The target is a DUF5678 domain-containing protein from Methanomicrobia.

Target sequence: MEEKTELELRLDDKAFEEMREELTKKYPRKWVTIFRGKVISVGDTYDESARKARQEYGEKPMVTRQVVPKGEEKYWIV

Starting nanobody (VHH), numbered sequentially along the chain: QVQLQESGGGLVQAGGSLRLSCAASGNIDSSDPMGWYRQAPGKEREFVAAISYRGTTLYADSVKGRFTISRDNAKNTVYLQMNSLKPEDTAVYYCASLNSDYWGQGTQVTVSS

This is the structural model for those sequences.
């Protein structure tokens, strides 16, 4: 269901915001991919993190974000 | 084989409260984000609330501030606390896993004026 996919992505994006402070300490400026509310991969680039997550879980609704302090994001993150 | 079992529905006066439970078993990954939906007669099923394993929540605007979703990961159970109920909340409430097509059988909530 498309609605469930949108909700899942919104949940994981919100989960990233809740974890942001913790992740900034653990993985400063890395890229993390979140699935089912959990960080499932970490990479030096968007593509590295996203590809590793896809290799493990397939094509699933996942959120890949750069671990930076709030307000320091760049527009190229999606 | 896979079961989502809702309970806690019933008849309640406007302004009252109910707490719904959803026990998950079978093939449902305990890490799955879970949600509550509802469907009133003649209307499409609509989103009510969702919760991730870690406890992140989302709510439909129509229930925000009145309903609270929670989960007990040890029991693989999700709850919906419904306060300040209105007749408009009358519906069959369904529990669902967001990572699958599984749905519960639904529990009727009827709010009388």

All structures and binding outcomes here are computational predictions, and none has been measured.

## Step 1: Y53R

Binder Y53, in CDR2, only grazes the target's loop residue R36. Replacing it with arginine leaves predicted binding about the same. R53 finds no lasting partner, so little seems to be gained or lost, and the starting design remains the reference.

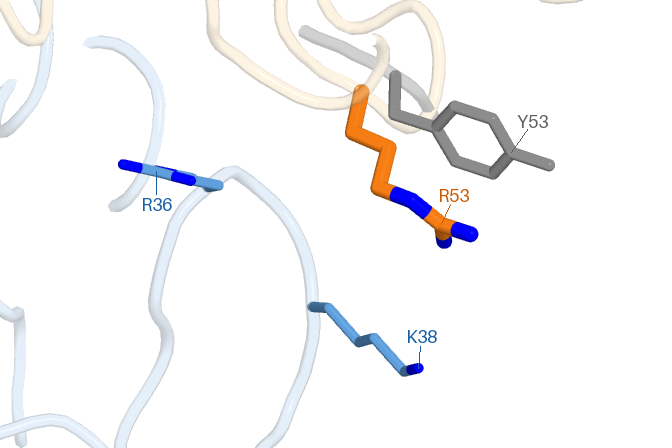
Y53R near target R36 and K38, with the old side chain in gray, the new one in orange and target residues in blue. In every panel, a dashed line is a polar contact in that particular model; a bond that most other predictions lack is treated as absent in the text.

## Step 2: N99S

In CDR3, N99 rests against target R36 and is changed to serine. The predicted effect is strongly positive, and this design becomes the reference. S99 hydrogen-bonds to target E8, while binder S31 gains a hydrogen bond to R36 and binder L98 meets target L7. A smaller polar side chain probably fits better between the target's helix and loop.

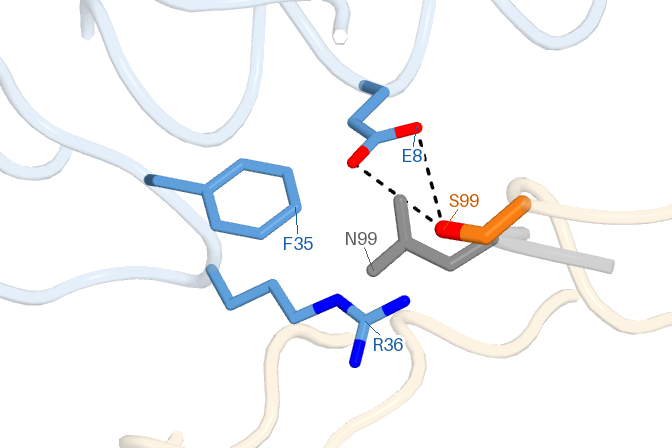
N99S with target E8, F35 and R36.

## Step 3: S30P and Y53R

S30, in CDR1, has no persistent target contact, and Y53 brushes target R36. With proline and arginine in their places, the design is predicted to bind much worse and is dropped. Neither new residue engages the target, but CDR3 loses its contacts from D101 to target M1 and from Y102 to target K4. The damage may therefore be indirect.

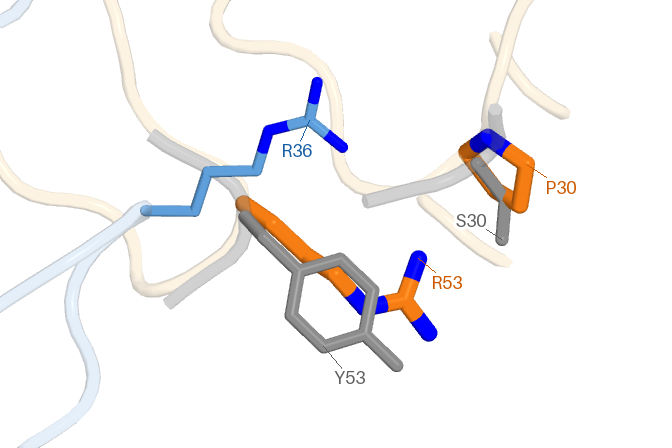
S30P and Y53R near target R36.

## Step 4: Y53R

Y53, at the edge of target R36, becomes arginine alone, now with S99 present. The predicted effect is negative, so the reference stands. R53 again has no steady partner, and neighboring R54 shifts from target K38 to the backbone of G37. Adjacent arginines may be awkward beside this positive patch, though the starting design tolerated them. The milder loss suggests that S30P added to the cost in step 3.

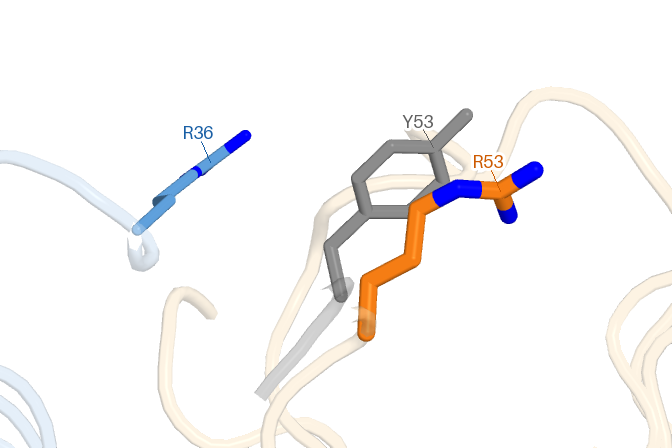
Y53R beside target R36.

## Step 5: Y53E and S99H

Glutamate replaces Y53, which skims target R36, and histidine replaces S99, which hydrogen-bonds to target E8. The pair is predicted to bind much worse and is discarded. E53 forms a salt bridge with target K38, and H99 trades E8 for a hydrogen bond and packing with R36. The ring may be too large for this position, but the two changes cannot be separated.

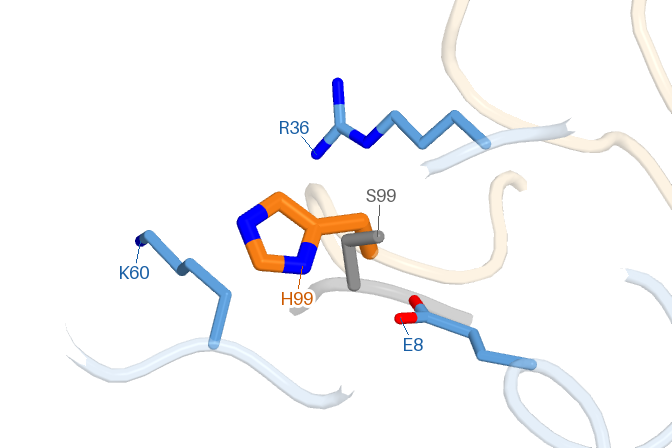
S99H with target E8, R36 and K60.

## Step 6: Y102D

Y102, in CDR3, makes a backbone hydrogen bond with target K4. Aspartate here is neutral for predicted binding and is not kept. D102 makes the same bond, which likely explains why the side chain matters little.

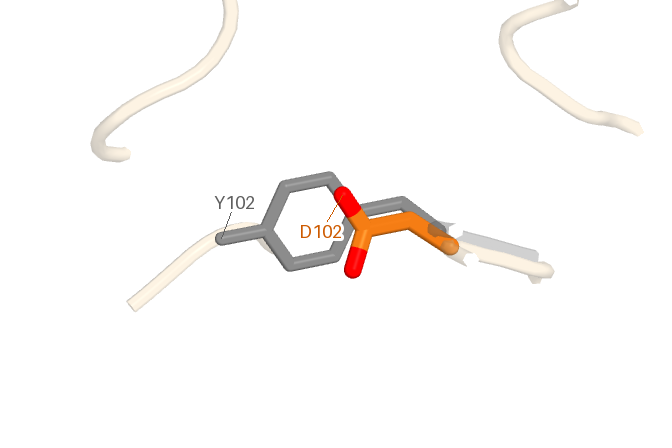
Y102D, with no target residue close enough to be drawn.

## Step 7: S31L and D32K

Both CDR1 residues hold target R36, S31 by a hydrogen bond and D32 by a salt bridge. Changing them has a strongly negative predicted effect, and the reference is retained. L31 and K32 scarcely reach R36, and binder S99 loses target E8. Leucine has no hydroxyl and lysine reverses the charge, so both look poorly suited to an arginine.

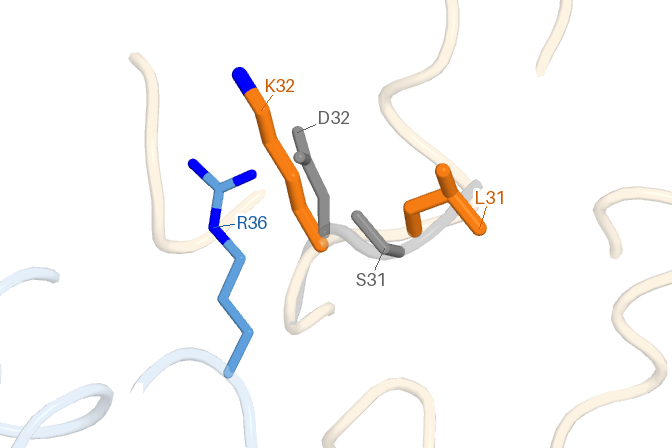
S31L and D32K next to target R36.

## Step 8: R54Y, T56N, S100T and D101Y

In CDR2, R54 lies against target G37 near the like-charged K38, while T56 contacts target L11 and K14 and hydrogen-bonds to E18. In CDR3, S100 has a backbone bond with target K4, and D101 touches M1.

Together the four changes are predicted to bind much worse, and none is kept. Y54 covers G37 and K38, and N56 keeps the E18 bond but exchanges L11 and K14 for A15. T100 and Y101 preserve the old contacts, yet binder L98, S99 and Y102 each lose one. A loosened CDR3 may account for the loss, though no single change can be blamed.

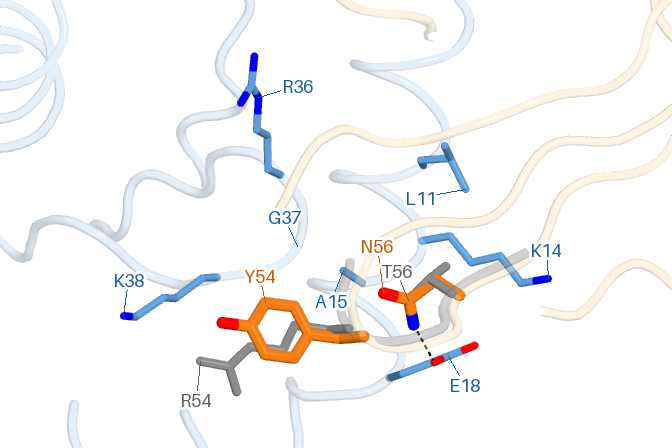
R54Y and T56N with target L11, K14, A15, E18 and R36 to K38.

## Step 9: S31L, T56K, L58Q and L98W

S31 hydrogen-bonds to target R36. The other three line the target's helix: T56 at L11, K14 and E18, L58 at R10 and L11, and L98 at K4 and L7. The predicted effect is strongly negative, and the variant is set aside. Its placement on the target is too uncertain to read contacts from. Lost hydroxyls, a lysine near target K14, a polar residue at 58 or tryptophan's bulk could each contribute.

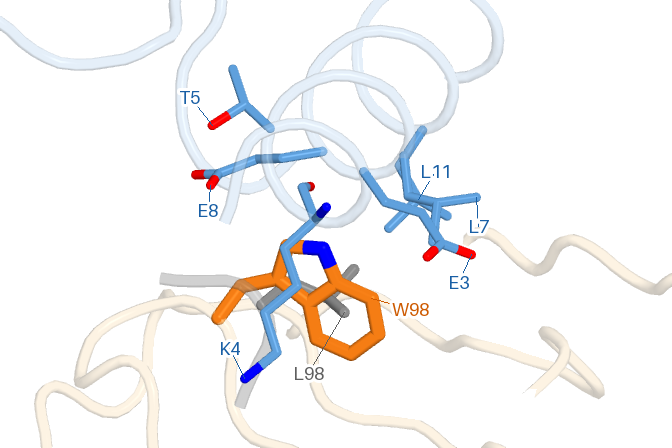
L98W laid onto the earlier design's pose, with target E3, K4, T5, L7, E8 and L11.

## Step 10: T56I and D101W

Isoleucine removes the hydroxyl of T56, which contacts target L11, K14 and E18, and tryptophan replaces D101 beside target M1. This design is predicted to bind much worse, leaving the reference in place. The model settles on no reliable arrangement, so contacts cannot explain the result.

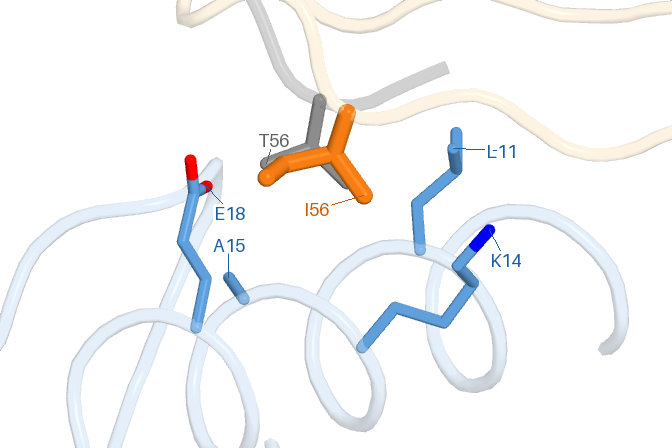
T56I with target L11, K14, A15 and E18.

## Step 11: S99P

S99, the hydrogen-bond partner of target E8, becomes proline. The predicted effect is negative, and serine stays. P99 leans on E8 without bonding to it, and binder Y102 loses its backbone bond with target K4. Proline offers no hydrogen-bond donor and restricts the loop, so position 99 seems to need polarity or flexibility as well as small size.

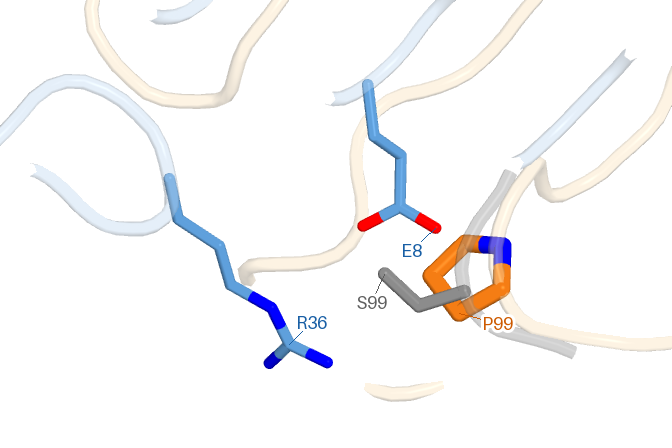
S99P with target E8 and R36.

## Step 12: I28F, S31T, Y53R and R54V

I28, in CDR1, makes no regular target contact. S31 hydrogen-bonds to target R36, Y53 grazes it, and R54 sits against target G37, close to K38. The combination is predicted to bind better and becomes the reference.

F28 stays clear of the target, and T31 keeps the R36 bond. R53 now hydrogen-bonds to the backbone of target F35 and R36 and lies along R36 and K38, despite the like charge. V54 nestles against G37 and K38. Removing the arginine at 54 plausibly lets one at 53 settle in, although no change is isolated here.

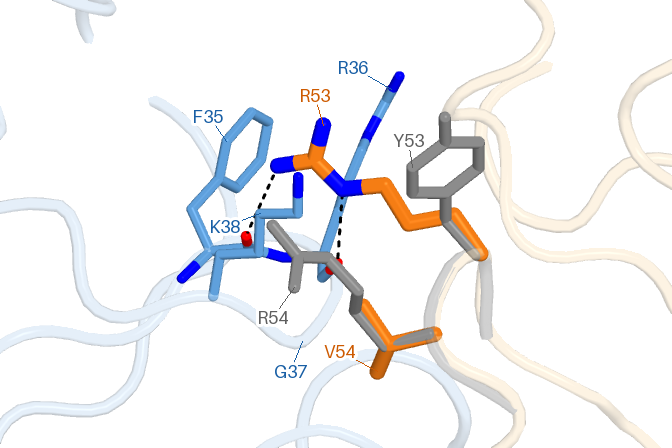
Y53R and R54V with target F35, R36, G37 and K38.

## Step 13: P33F

P33, in CDR1, sits against target E8 and R36. With phenylalanine, the predicted effect is strongly negative, so proline is retained. No dependable binding pose emerges. The large ring probably does not fit between helix and loop, and proline's rigidity may also be missed.

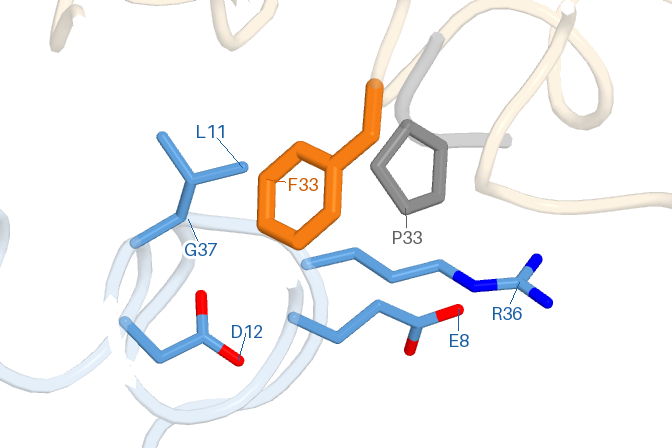
P33F with target E8, L11, D12, R36 and G37.

## Step 14: T56H and L98V

T56 touches target L11 and K14 and bonds to E18, while L98 contacts target K4 and L7. The double change is predicted to bind much worse and is not adopted. H56 rests on A15 and E18 without the hydrogen bond, and the shorter V98 hardly reaches the helix. A new salt bridge from binder D101 to target K4 apparently cannot offset the lost packing.

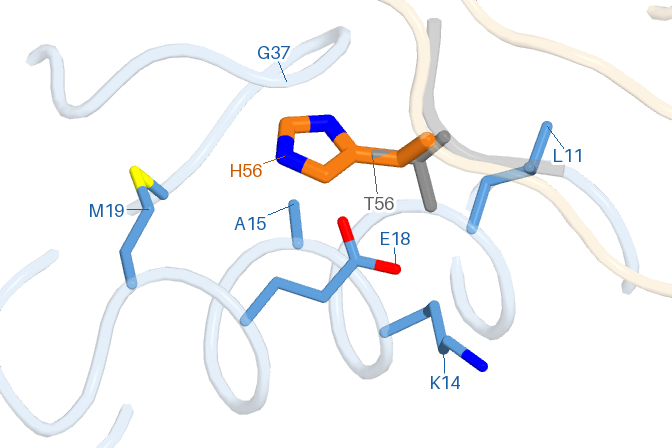
T56H with target L11, K14, A15, E18, M19 and G37.

## Step 15: I51L

I51, in CDR2, has only marginal contact with target L11. Leucine makes no appreciable difference to predicted binding, and the reference is unchanged. L51 has no steady target contact, consistent with a conservative swap outside the main interface.

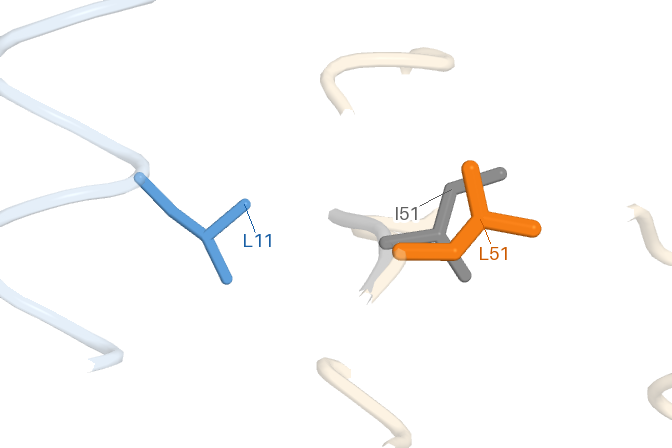
I51L near target L11.

## Step 16: S30P and A96V

S30 does not engage the target, and A96, at the base of CDR3, just brushes target K4. The predicted effect is positive, and both changes enter the reference.

P30 and V96 add no direct contact. Instead, binder framework residue Y37 gains a hydrogen bond and packing with target E3, and binder D101 forms a salt bridge with K4. Binder S97 and S100 lose their backbone bonds with K4, and L98 leaves target L7. The pair may reseat the nanobody on the helix, but either change could be responsible.

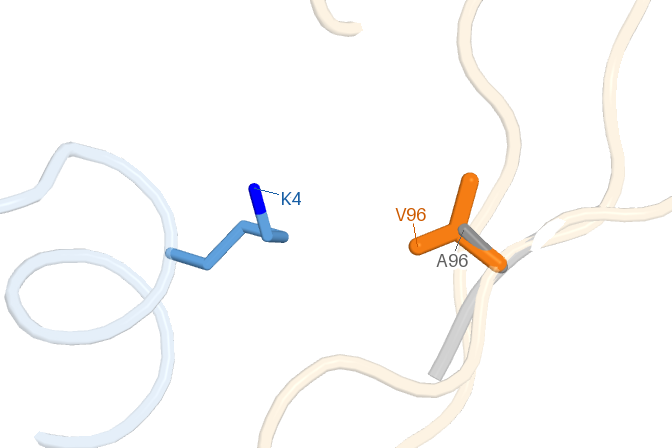
A96V beside target K4.

## Step 17: T31I, R53P, T56I and L58N

T31 hydrogen-bonds to target R36, and R53 to the backbone of F35 and R36. T56 contacts target L11, K14 and E18, and L58 covers R10 and L11. The variant is predicted to bind much worse and is dropped.

I31 and P53 touch R36 without hydrogen bonds, and N58 only skims the helix. I56 spreads over L11, K14, A15 and E18. Lost bonds at the loop and weaker packing at 58 are plausible causes.

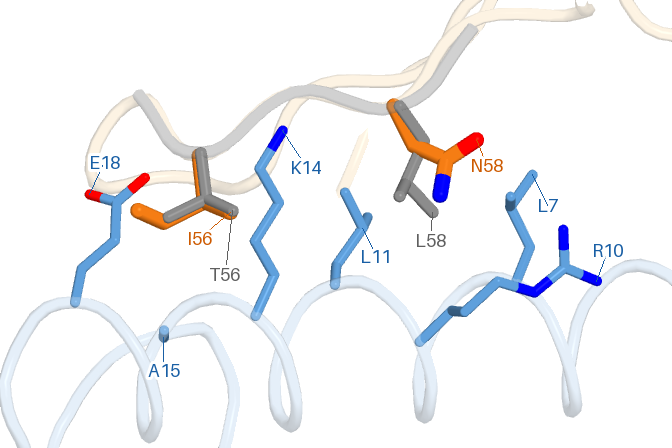
T56I and L58N with target L7, R10, L11, K14, A15 and E18.

## Step 18: T56I

T56, against target L11 and K14 and bonded to E18, becomes isoleucine alone. Predicted binding is essentially unchanged, and threonine stays. I56 gives up the hydrogen bond but adds packing with A15 and E18, perhaps an even trade. This points to the other changes in step 17 and, less firmly because the reference differed, to D101W in step 10.

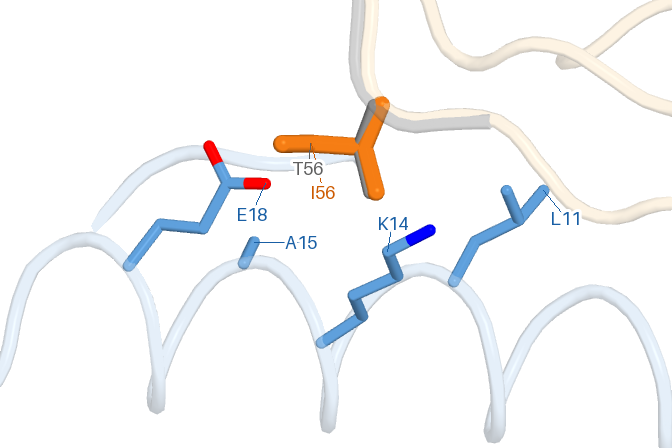
T56I against target L11, K14, A15 and E18.

## The resulting design

The best design comes from step 16 and carries I28F, S30P, S31T, Y53R, R54V, A96V and N99S. It is predicted to bind much better than the starting nanobody, with a confidently modelled interface.

Final sequence: QVQLQESGGGLVQAGGSLRLSCAASGNFDPTDPMGWYRQAPGKEREFVAAISRVGTTLYADSVKGRFTISRDNAKNTVYLQMNSLKPEDTAVYYCVSLSSDYWGQGTQVTVSS

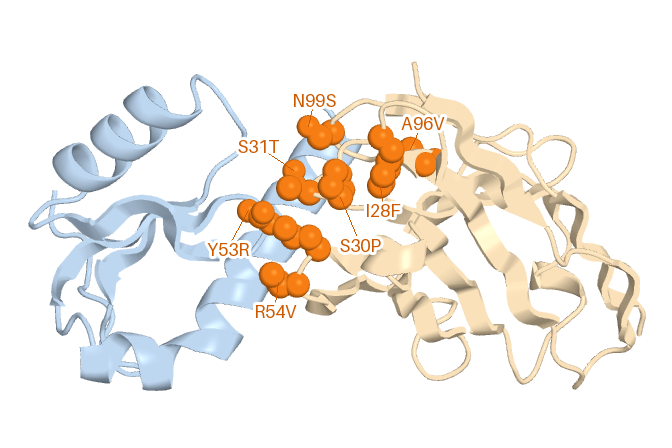
The final complex, with the target in pale blue, the binder in pale orange and side chains that differ from the start as orange spheres.

## What the target wants

The predictions favor a binder that holds both the target's helix from E3 to E18 and its F35 to K38 turn. Target R36 suits acidic and hydroxyl partners, here D29, T31 and S99. Serine at 99, which bonds to target E8 in earlier models, is the clearest single gain. Compact P33 bridges the helix and loop. Arginine at 53 reaches the loop's backbone in designs that also have valine at 54.

Along the helix, the models favor hydrophobic packing from binder F47 on target L7, L58 on R10 and L11, and L98 on K4. Binder Y37 and D101 supply polar partners for target E3 and K4. Position 56 accepts threonine or isoleucine, both branched and modest in size, while 51 and 102 tolerate the swaps tried.

The predictions argue against phenylalanine at 33, proline at 99 and adding an arginine at 53 beside R54. With less certainty, because the changes came in groups, they also disfavor stripping polar partners from target R36, replacing the leucines at 58 and 98, and placing bulky rings at 99 or 101.